User: The target is a chalcone isomerase domain-containing protein from Pseudomonadaceae.

Target sequence: MKPLALFMTLILALPATASPSSLTLFGEGTASYLLVRVYDARLYAPAQTPVDRLLDQHTPRRLSLEYRVAIDRADIETAAWRTLERQHDSTRLAALRPAIDQLHGAMQSVQPGDRYLLEYQGDGTLELYFNEQPVIRLQNPELAEVYFGIWLGEPPLSPRLRAQLIGRR

Starting nanobody, numbered sequentially: QVKLEESGGGLVQAGGSLRLSCAASGRSISDYNTGWFRQTPGKERELVAAIILGGVLTHYADSVKGRFTISRDNAKSTVYLQMNSLKPEDTAVYYCAARDDSSPYWYWGPGTQVTVSS

Model: All the structures and shifts in binding here are predictions, not measurements.

User: The binder's Leu53, in CDR2, rests against target Tyr33. Any binding benefit from L53I?

Model: Yes, a predicted benefit, and this mutant becomes the parent sequence. Ile53 still touches target Tyr33, so the contacts don't explain the gain. Branching closer to the backbone may suit the loop's shape.

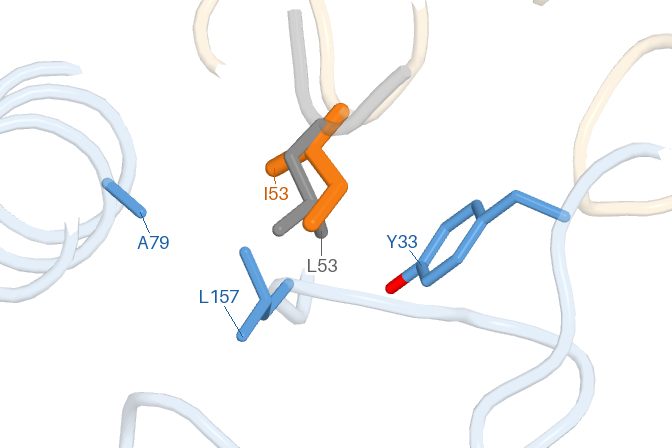
L53I, with the old side chain gray, the new one orange, and target Tyr33, Ala79 and Leu157 blue. These views use one predicted model apiece and draw its polar contacts as dashes; the text follows the consensus of the predictions, so the two can differ.

User: Binder Thr34 grazes target Leu34, Ile53 meets target Tyr33, and Trp106 covers target Leu34 and Leu35. Is T34P/I53L/W106F predicted to strengthen or weaken binding?

Model: Predicted to weaken it. Pro34 and Phe106 keep the same partners and Leu53 adds target Ala79 and Leu157, but binder Asn33 loses target Tyr33. Undoing the earlier gain probably contributes, and proline may strain CDR1.

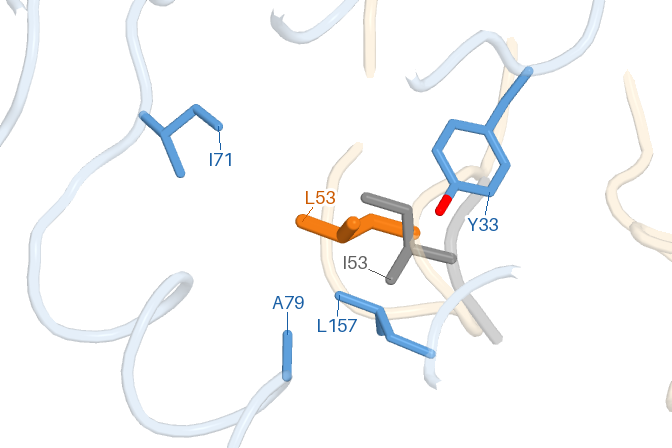
I53L beside target Tyr33, Ile71, Ala79 and Leu157.

User: Binder Thr58 has no lasting contact with the target. Real talk, is T58K bad news for binding?

Model: No, the prediction is neutral, so the parent sequence stays. Lys58 also finds no steady partner, which probably explains the indifference, although binder Ser102 slips off target Pro159.

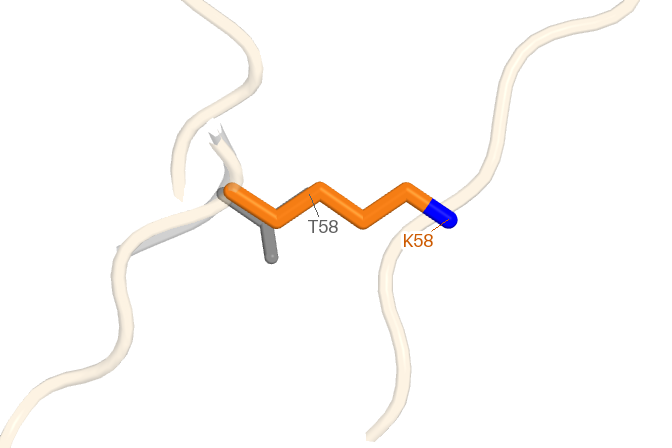
T58K, with no target residue near enough to draw.

User: Binder Ile52 nestles against target Tyr33, Leu34 and Val36. Any binding benefit from I52P?

Model: None. It's a large predicted liability. Pro52 keeps only target Tyr33, and binder Ile53 and Asp101 lose that ring. New backbone hydrogen bonds to target Arg82 and Tyr33 don't compensate. Proline likely reshapes CDR2 while removing useful hydrophobic contact.

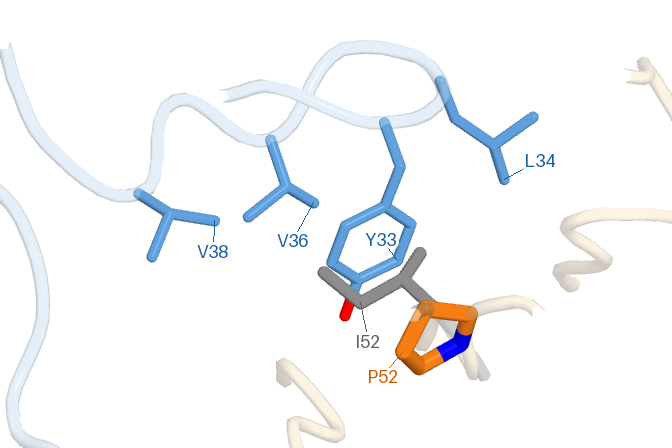
I52P beside target Tyr33, Leu34, Val36 and Val38.

User: Binder Gly54 just brushes target Arg82, and Asp100 has a backbone hydrogen bond to target Arg160. Is G54L/D100S predicted to strengthen or weaken binding?

Model: Predicted to strengthen it, and both changes enter the parent sequence. Leu54 lies against target Arg82 and Leu157, and its backbone hydrogen-bonds to that arginine. Ser100 only skims target Arg160, while binder Ile53 gains target Val38. Leucine plausibly fills space that glycine leaves empty, though neither change is tested alone.

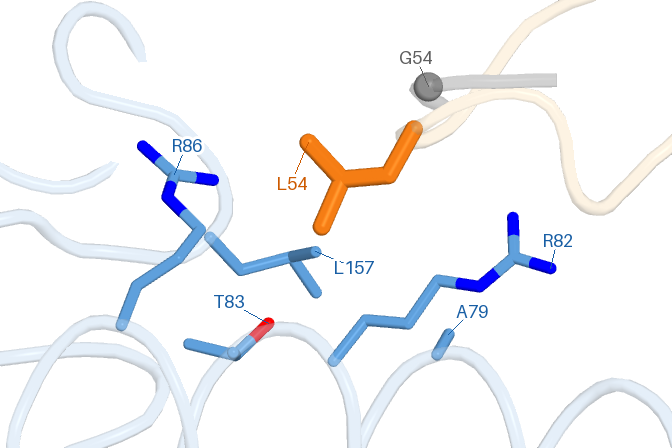
G54L among target Ala79, Arg82, Thr83, Arg86 and Leu157.

User: In CDR3, Arg99 sits near the like-charged target Arg160, Asp101 touches target Tyr33 and Pro159, and the Ser103 backbone hydrogen-bonds to target Arg160. Is R99S/D101V/S103T bad news?

Model: Yes, predicted binding suffers. Ser99 hardly reaches target Leu34, Val101 only grazes target Pro159, and Thr103 has no stable contact. Those losses seem to outweigh any relief from charge repulsion.

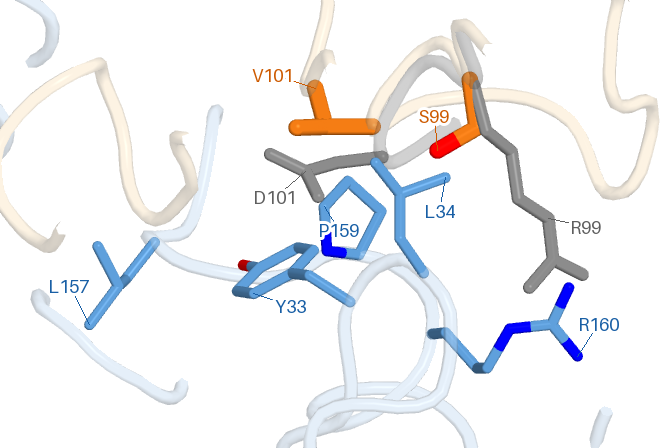
R99S and D101V near target Tyr33, Leu34, Pro159 and Arg160.

User: Binder Ile52 contacts target Tyr33, Leu34 and Val36, Gly55 skims target Arg82, and Arg99 remains near target Arg160. Any benefit from I52V/G55V/R99Y?

Model: None. Predicted binding falls sharply. Val55 gains target Val38, and Tyr99 touches target Leu34 and hydrogen-bonds to target Arg160. However, Val52 loses target Leu34, and binder Ile53 leaves target Tyr33 and Val38. A shorter residue at 52 and a stiffer one at 55 may unseat CDR2.

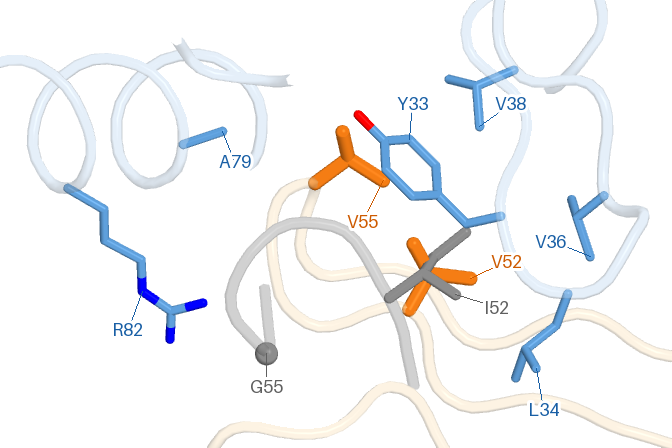
I52V and G55V near target Tyr33, Leu34, Val36, Val38 and Arg82.

User: Binder Asn33 touches target Tyr33 and Leu34, Ile53 touches target Tyr33 and Val38, and Arg99 neighbors target Arg160. Should N33D/I53L/R99Q strengthen or weaken binding?

Model: Neither; predicted binding stays about the same, and the parent sequence stands. Asp33 keeps both partners, Leu53 trades target Val38 for Ala79 and Leu157, and Gln99 lightly touches target Leu34 and Arg160. Reduced repulsion might offset a less suitable leucine.

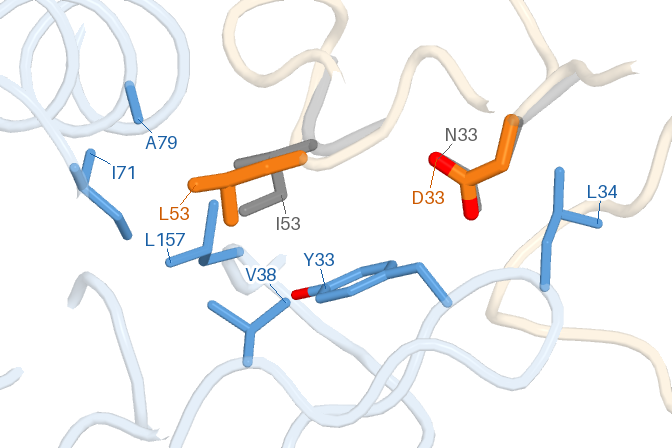
N33D and I53L near target Tyr33, Leu34, Val38, Ala79 and Leu157.

User: Binder Asn33 meets target Tyr33 and Leu34, while Leu54 lies on target Arg82 and Leu157. Real talk, is N33Y/L54M bad news?

Model: Yes, predicted binding suffers badly. Both new residues keep those partners, and Met54 adds target Arg86. But binder Ile52 loses target Leu34, and binder Asp101 loses target Tyr33. The bulky new tyrosine may crowd its neighbors, although methionine could share the blame.

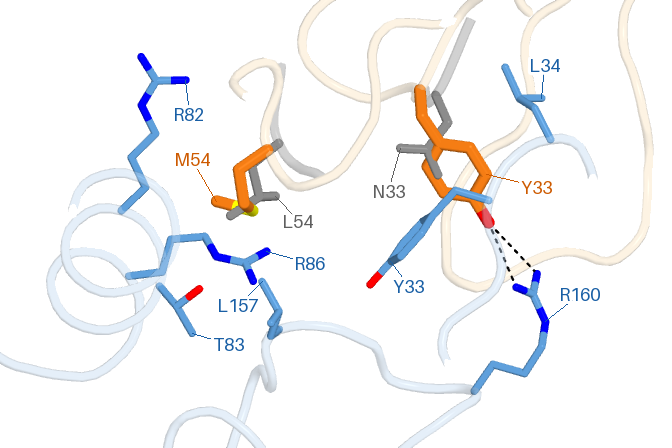
N33Y and L54M near target Tyr33, Leu34, Arg82, Arg86 and Leu157.

User: Binder Ala50 grazes target Leu34, Ile53 meets target Tyr33 and Val38, and Asp101 meets target Tyr33 and Pro159. Any benefit from A50F/I53R/D101E?

Model: None. It's a major predicted liability. Phe50 presses on target Tyr33, Leu34 and Val36, while binder Ile52 loses the latter two. Glu101 hydrogen-bonds to target Ser158 and Arg160. Arg53 bonds to the backbone of target Pro156 and Leu157 but approaches target Arg86. Crowding and repulsion probably outweigh the added bonds.

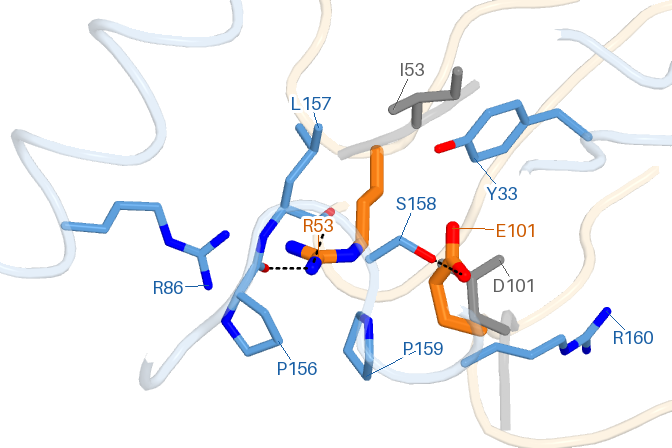
I53R and D101E near target Arg86, Pro156, Leu157, Ser158 and Arg160, with the old binder overlaid on the new pose.

User: Binder Arg99 is still close to target Arg160, Tyr105 has no steady partner, and Trp106 covers target Leu34 and Leu35. Is R99Q/Y105E/W106I predicted to strengthen or weaken binding?

Model: Predicted to strengthen it, and all three changes join the parent sequence. Gln99 rests on target Leu34 and hydrogen-bonds to its backbone. Ile106 keeps both leucines, Glu105 remains free, and binder Leu47 gains target Val36. Swapping repulsion for a hydrogen bond may help, but R99Q also appears in a neutral mutant, so the credit belongs to the combination.

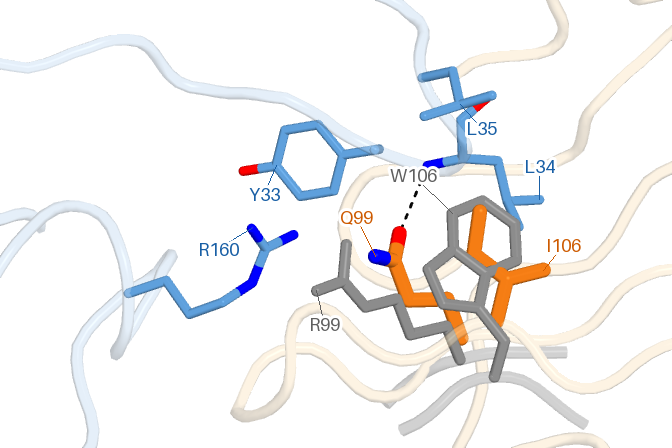
R99Q and W106I beside target Tyr33, Leu34, Leu35 and Arg160.

User: Binder Gly35 skims target Leu34, Val56 sits on the target helix at Asp75, Thr78, Ala79 and Arg82, and Leu57 touches target Ile71. Is G35R/V56I/L57F bad news?

Model: Yes, predicted binding suffers greatly. This mutant can't be placed reliably on the target, so its contacts offer no explanation. All three residues grow, which makes overcrowding a reasonable guess.

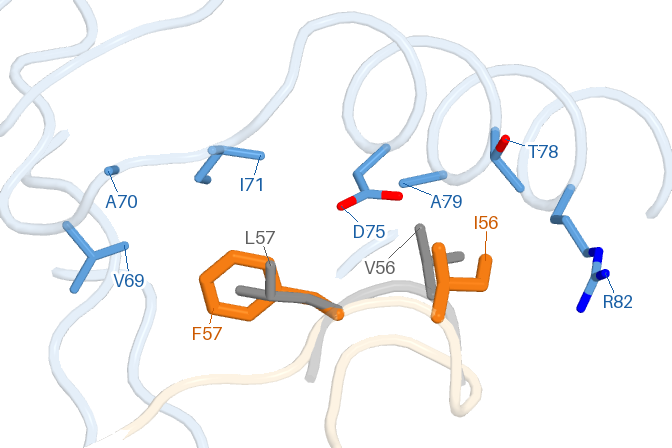
V56I and L57F near target Ile71, Asp75, Thr78, Ala79 and Arg82.

User: Binder Ala50 makes only glancing contact with target Leu34. Any benefit from A50W alone?

Model: None. It's a severe predicted liability. Trp50 reaches target Leu34, Val36 and Val38, but binder Asn33, Ile52 and Ile53 lose those respective partners. As with phenylalanine here, a large ring seems to displace neighbors that already fit.

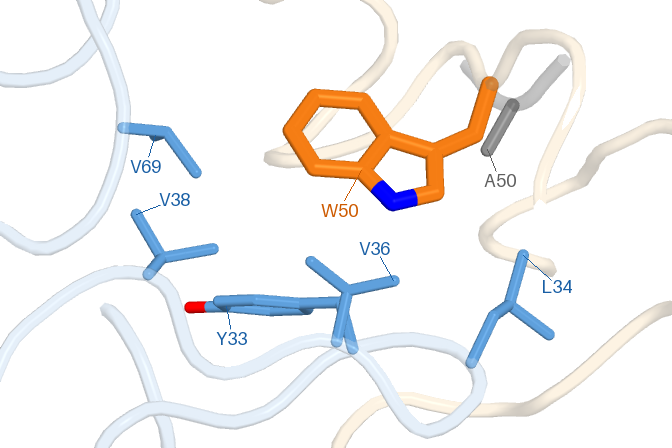
A50W among target Tyr33, Leu34, Val36, Val38 and Val69.

User: Binder Asn33 lies against target Tyr33 and Leu34. Is N33S expected to strengthen or weaken binding?

Model: Neither; predicted binding holds about level, and the parent sequence keeps asparagine. Ser33 retains target Leu34 but gives up target Tyr33, suggesting that this particular ring contact is dispensable.

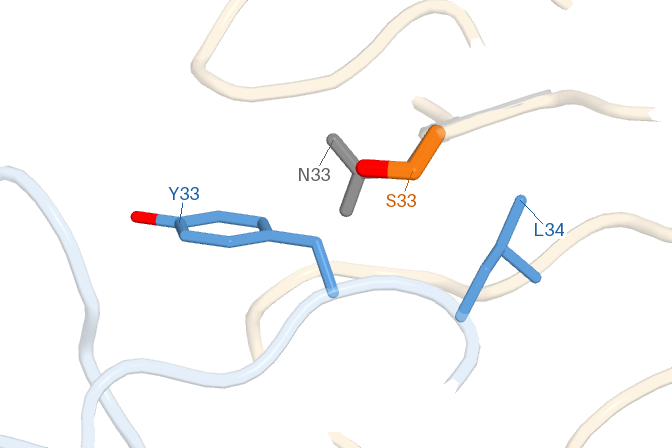
N33S beside target Tyr33 and Leu34.

User: Binder Ile53 contacts target Tyr33 and Val38, Asp101 touches target Pro159, and Pro104 leans on target Arg160. Real talk, is I53F/D101R/P104R bad news?

Model: Yes, predicted binding drops steeply. Phe53 spreads over target Tyr33, Tyr39, Ala79 and Leu157, Arg101 approaches target Arg86, and Arg104 lies against target Arg160. Adding positive charge beside these arginines is a likely cost, though the phenylalanine's effect can't be separated.

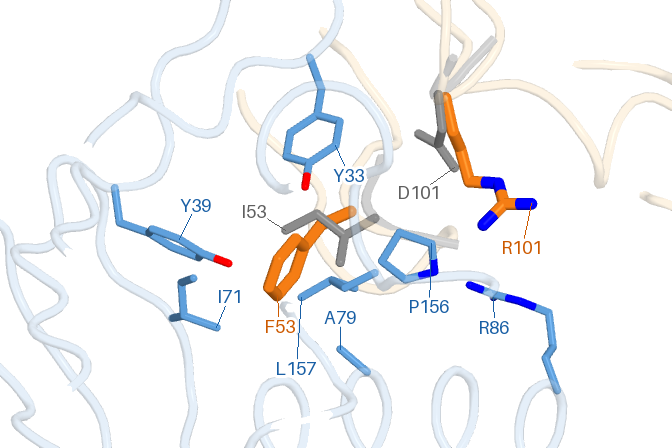
I53F and D101R near target Tyr33, Tyr39, Ala79, Arg86 and Leu157.

User: Binder Ser102 touches target Pro159. Any binding benefit from S102V?

Model: No predicted benefit, no harm, and serine stays. Val102 meets the same proline, so the extra hydrophobic surface apparently finds little more to cover.

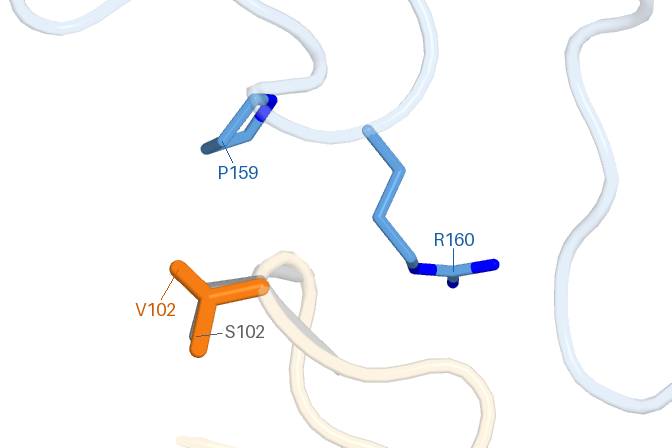
S102V beside target Pro159 and Arg160.

User: Binder Asn33 meets target Tyr33 and Leu34, Gly35 brushes that leucine, and Asp101 rests on target Pro159. Is N33D/G35N/D101S predicted to strengthen or weaken binding?

Model: Predicted to weaken it greatly. Asp33 keeps its partners and Asn35 hydrogen-bonds to the backbone of target Leu34, but Ser101 only skims target Pro159 and Arg160. Binder Phe37, Leu54 and Ser102 lose target Leu34, Leu157 and Pro159, respectively. Position 35 may lack room for a side chain, which would also fit the mutant containing G35R.

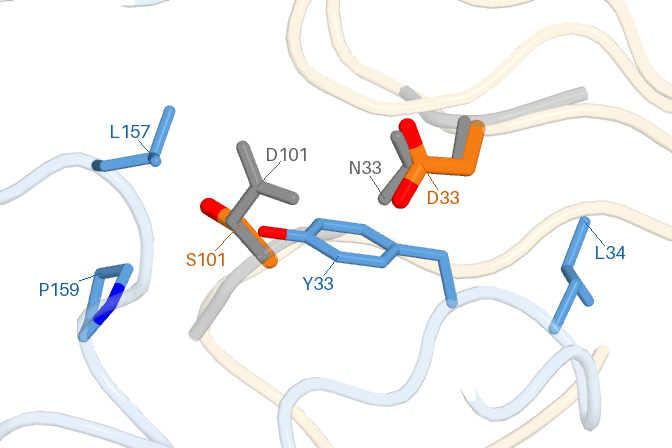
N33D and D101S near target Tyr33, Leu34, Leu157 and Pro159.

User: Binder Ile53 touches target Tyr33 and Val38, and Gln99 hydrogen-bonds to the backbone of target Leu34. Is I53L/Q99I bad news?

Model: Yes, predicted binding suffers. Leu53 again exchanges target Val38 for Ala79 and Leu157. Ile99 touches target Leu34, but its side chain can't form the hydrogen bond, and binder Ile106 loses that leucine. Both changes may contribute.

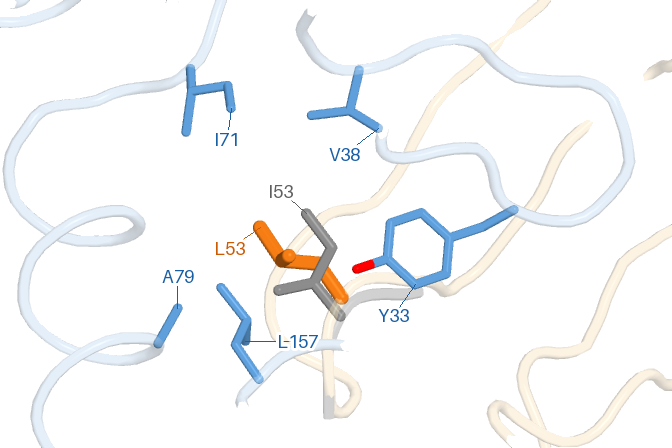
I53L among target Tyr33, Val38, Ile71, Ala79 and Leu157.

User: Which design comes out best overall?

Model: The one carrying L53I/G54L/R99Q/D100S/Y105E/W106I. It is predicted to bind far better than the starting nanobody, and its interface is modelled with confidence.

Final sequence: QVKLEESGGGLVQAGGSLRLSCAASGRSISDYNTGWFRQTPGKERELVAAIIILGVLTHYADSVKGRFTISRDNAKSTVYLQMNSLKPEDTAVYYCAAQSDSSPEIYWGPGTQVTVSS

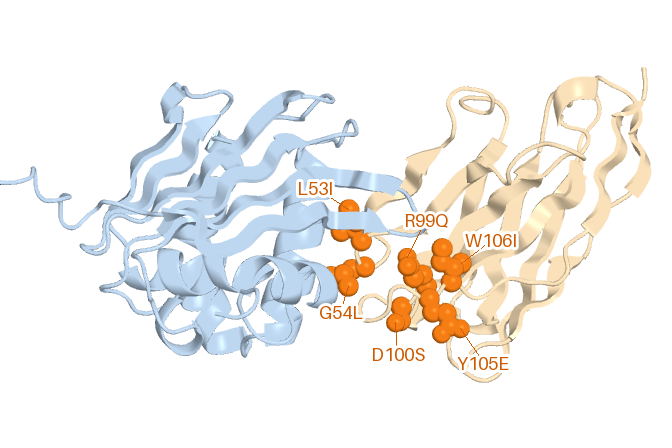
The final complex, with the target pale blue, the binder pale orange, and side chains that differ from the start as orange spheres.

User: What does this target want from a binder?

Model: The predictions favor mostly hydrophobic cover for the target's Tyr33, Leu34, Leu35, Val36 and Val38, supplied by binder Phe37, Leu47, Ile52, Ile53 and Ile106. Isoleucine beats leucine at 53 in a direct comparison. Nearby, binder Leu54 and Val56 lay aliphatic side chains on the helix around target Arg82, Leu57 meets target Ile71, and His59 touches target Val36 and Val69.

In CDR3, they favor a neutral hydrogen-bond donor, Gln99, at the backbone of target Leu34, with binder Asp101, Ser102 and Pro104 along target Pro159 and Arg160. The support for Leu54, Gln99 and Ile106 comes only from combined changes. Binder positions 33, 58 and 102 tolerate serine, lysine and valine, respectively.

The predictions argue most directly against a large ring at binder position 50 and proline at 52. Combined changes also caution against replacing binder Gly35, adding bulk at 33, or placing positive charge near target Arg86 and Arg160. Extra contacts tend not to improve predicted binding when neighboring residues lose theirs.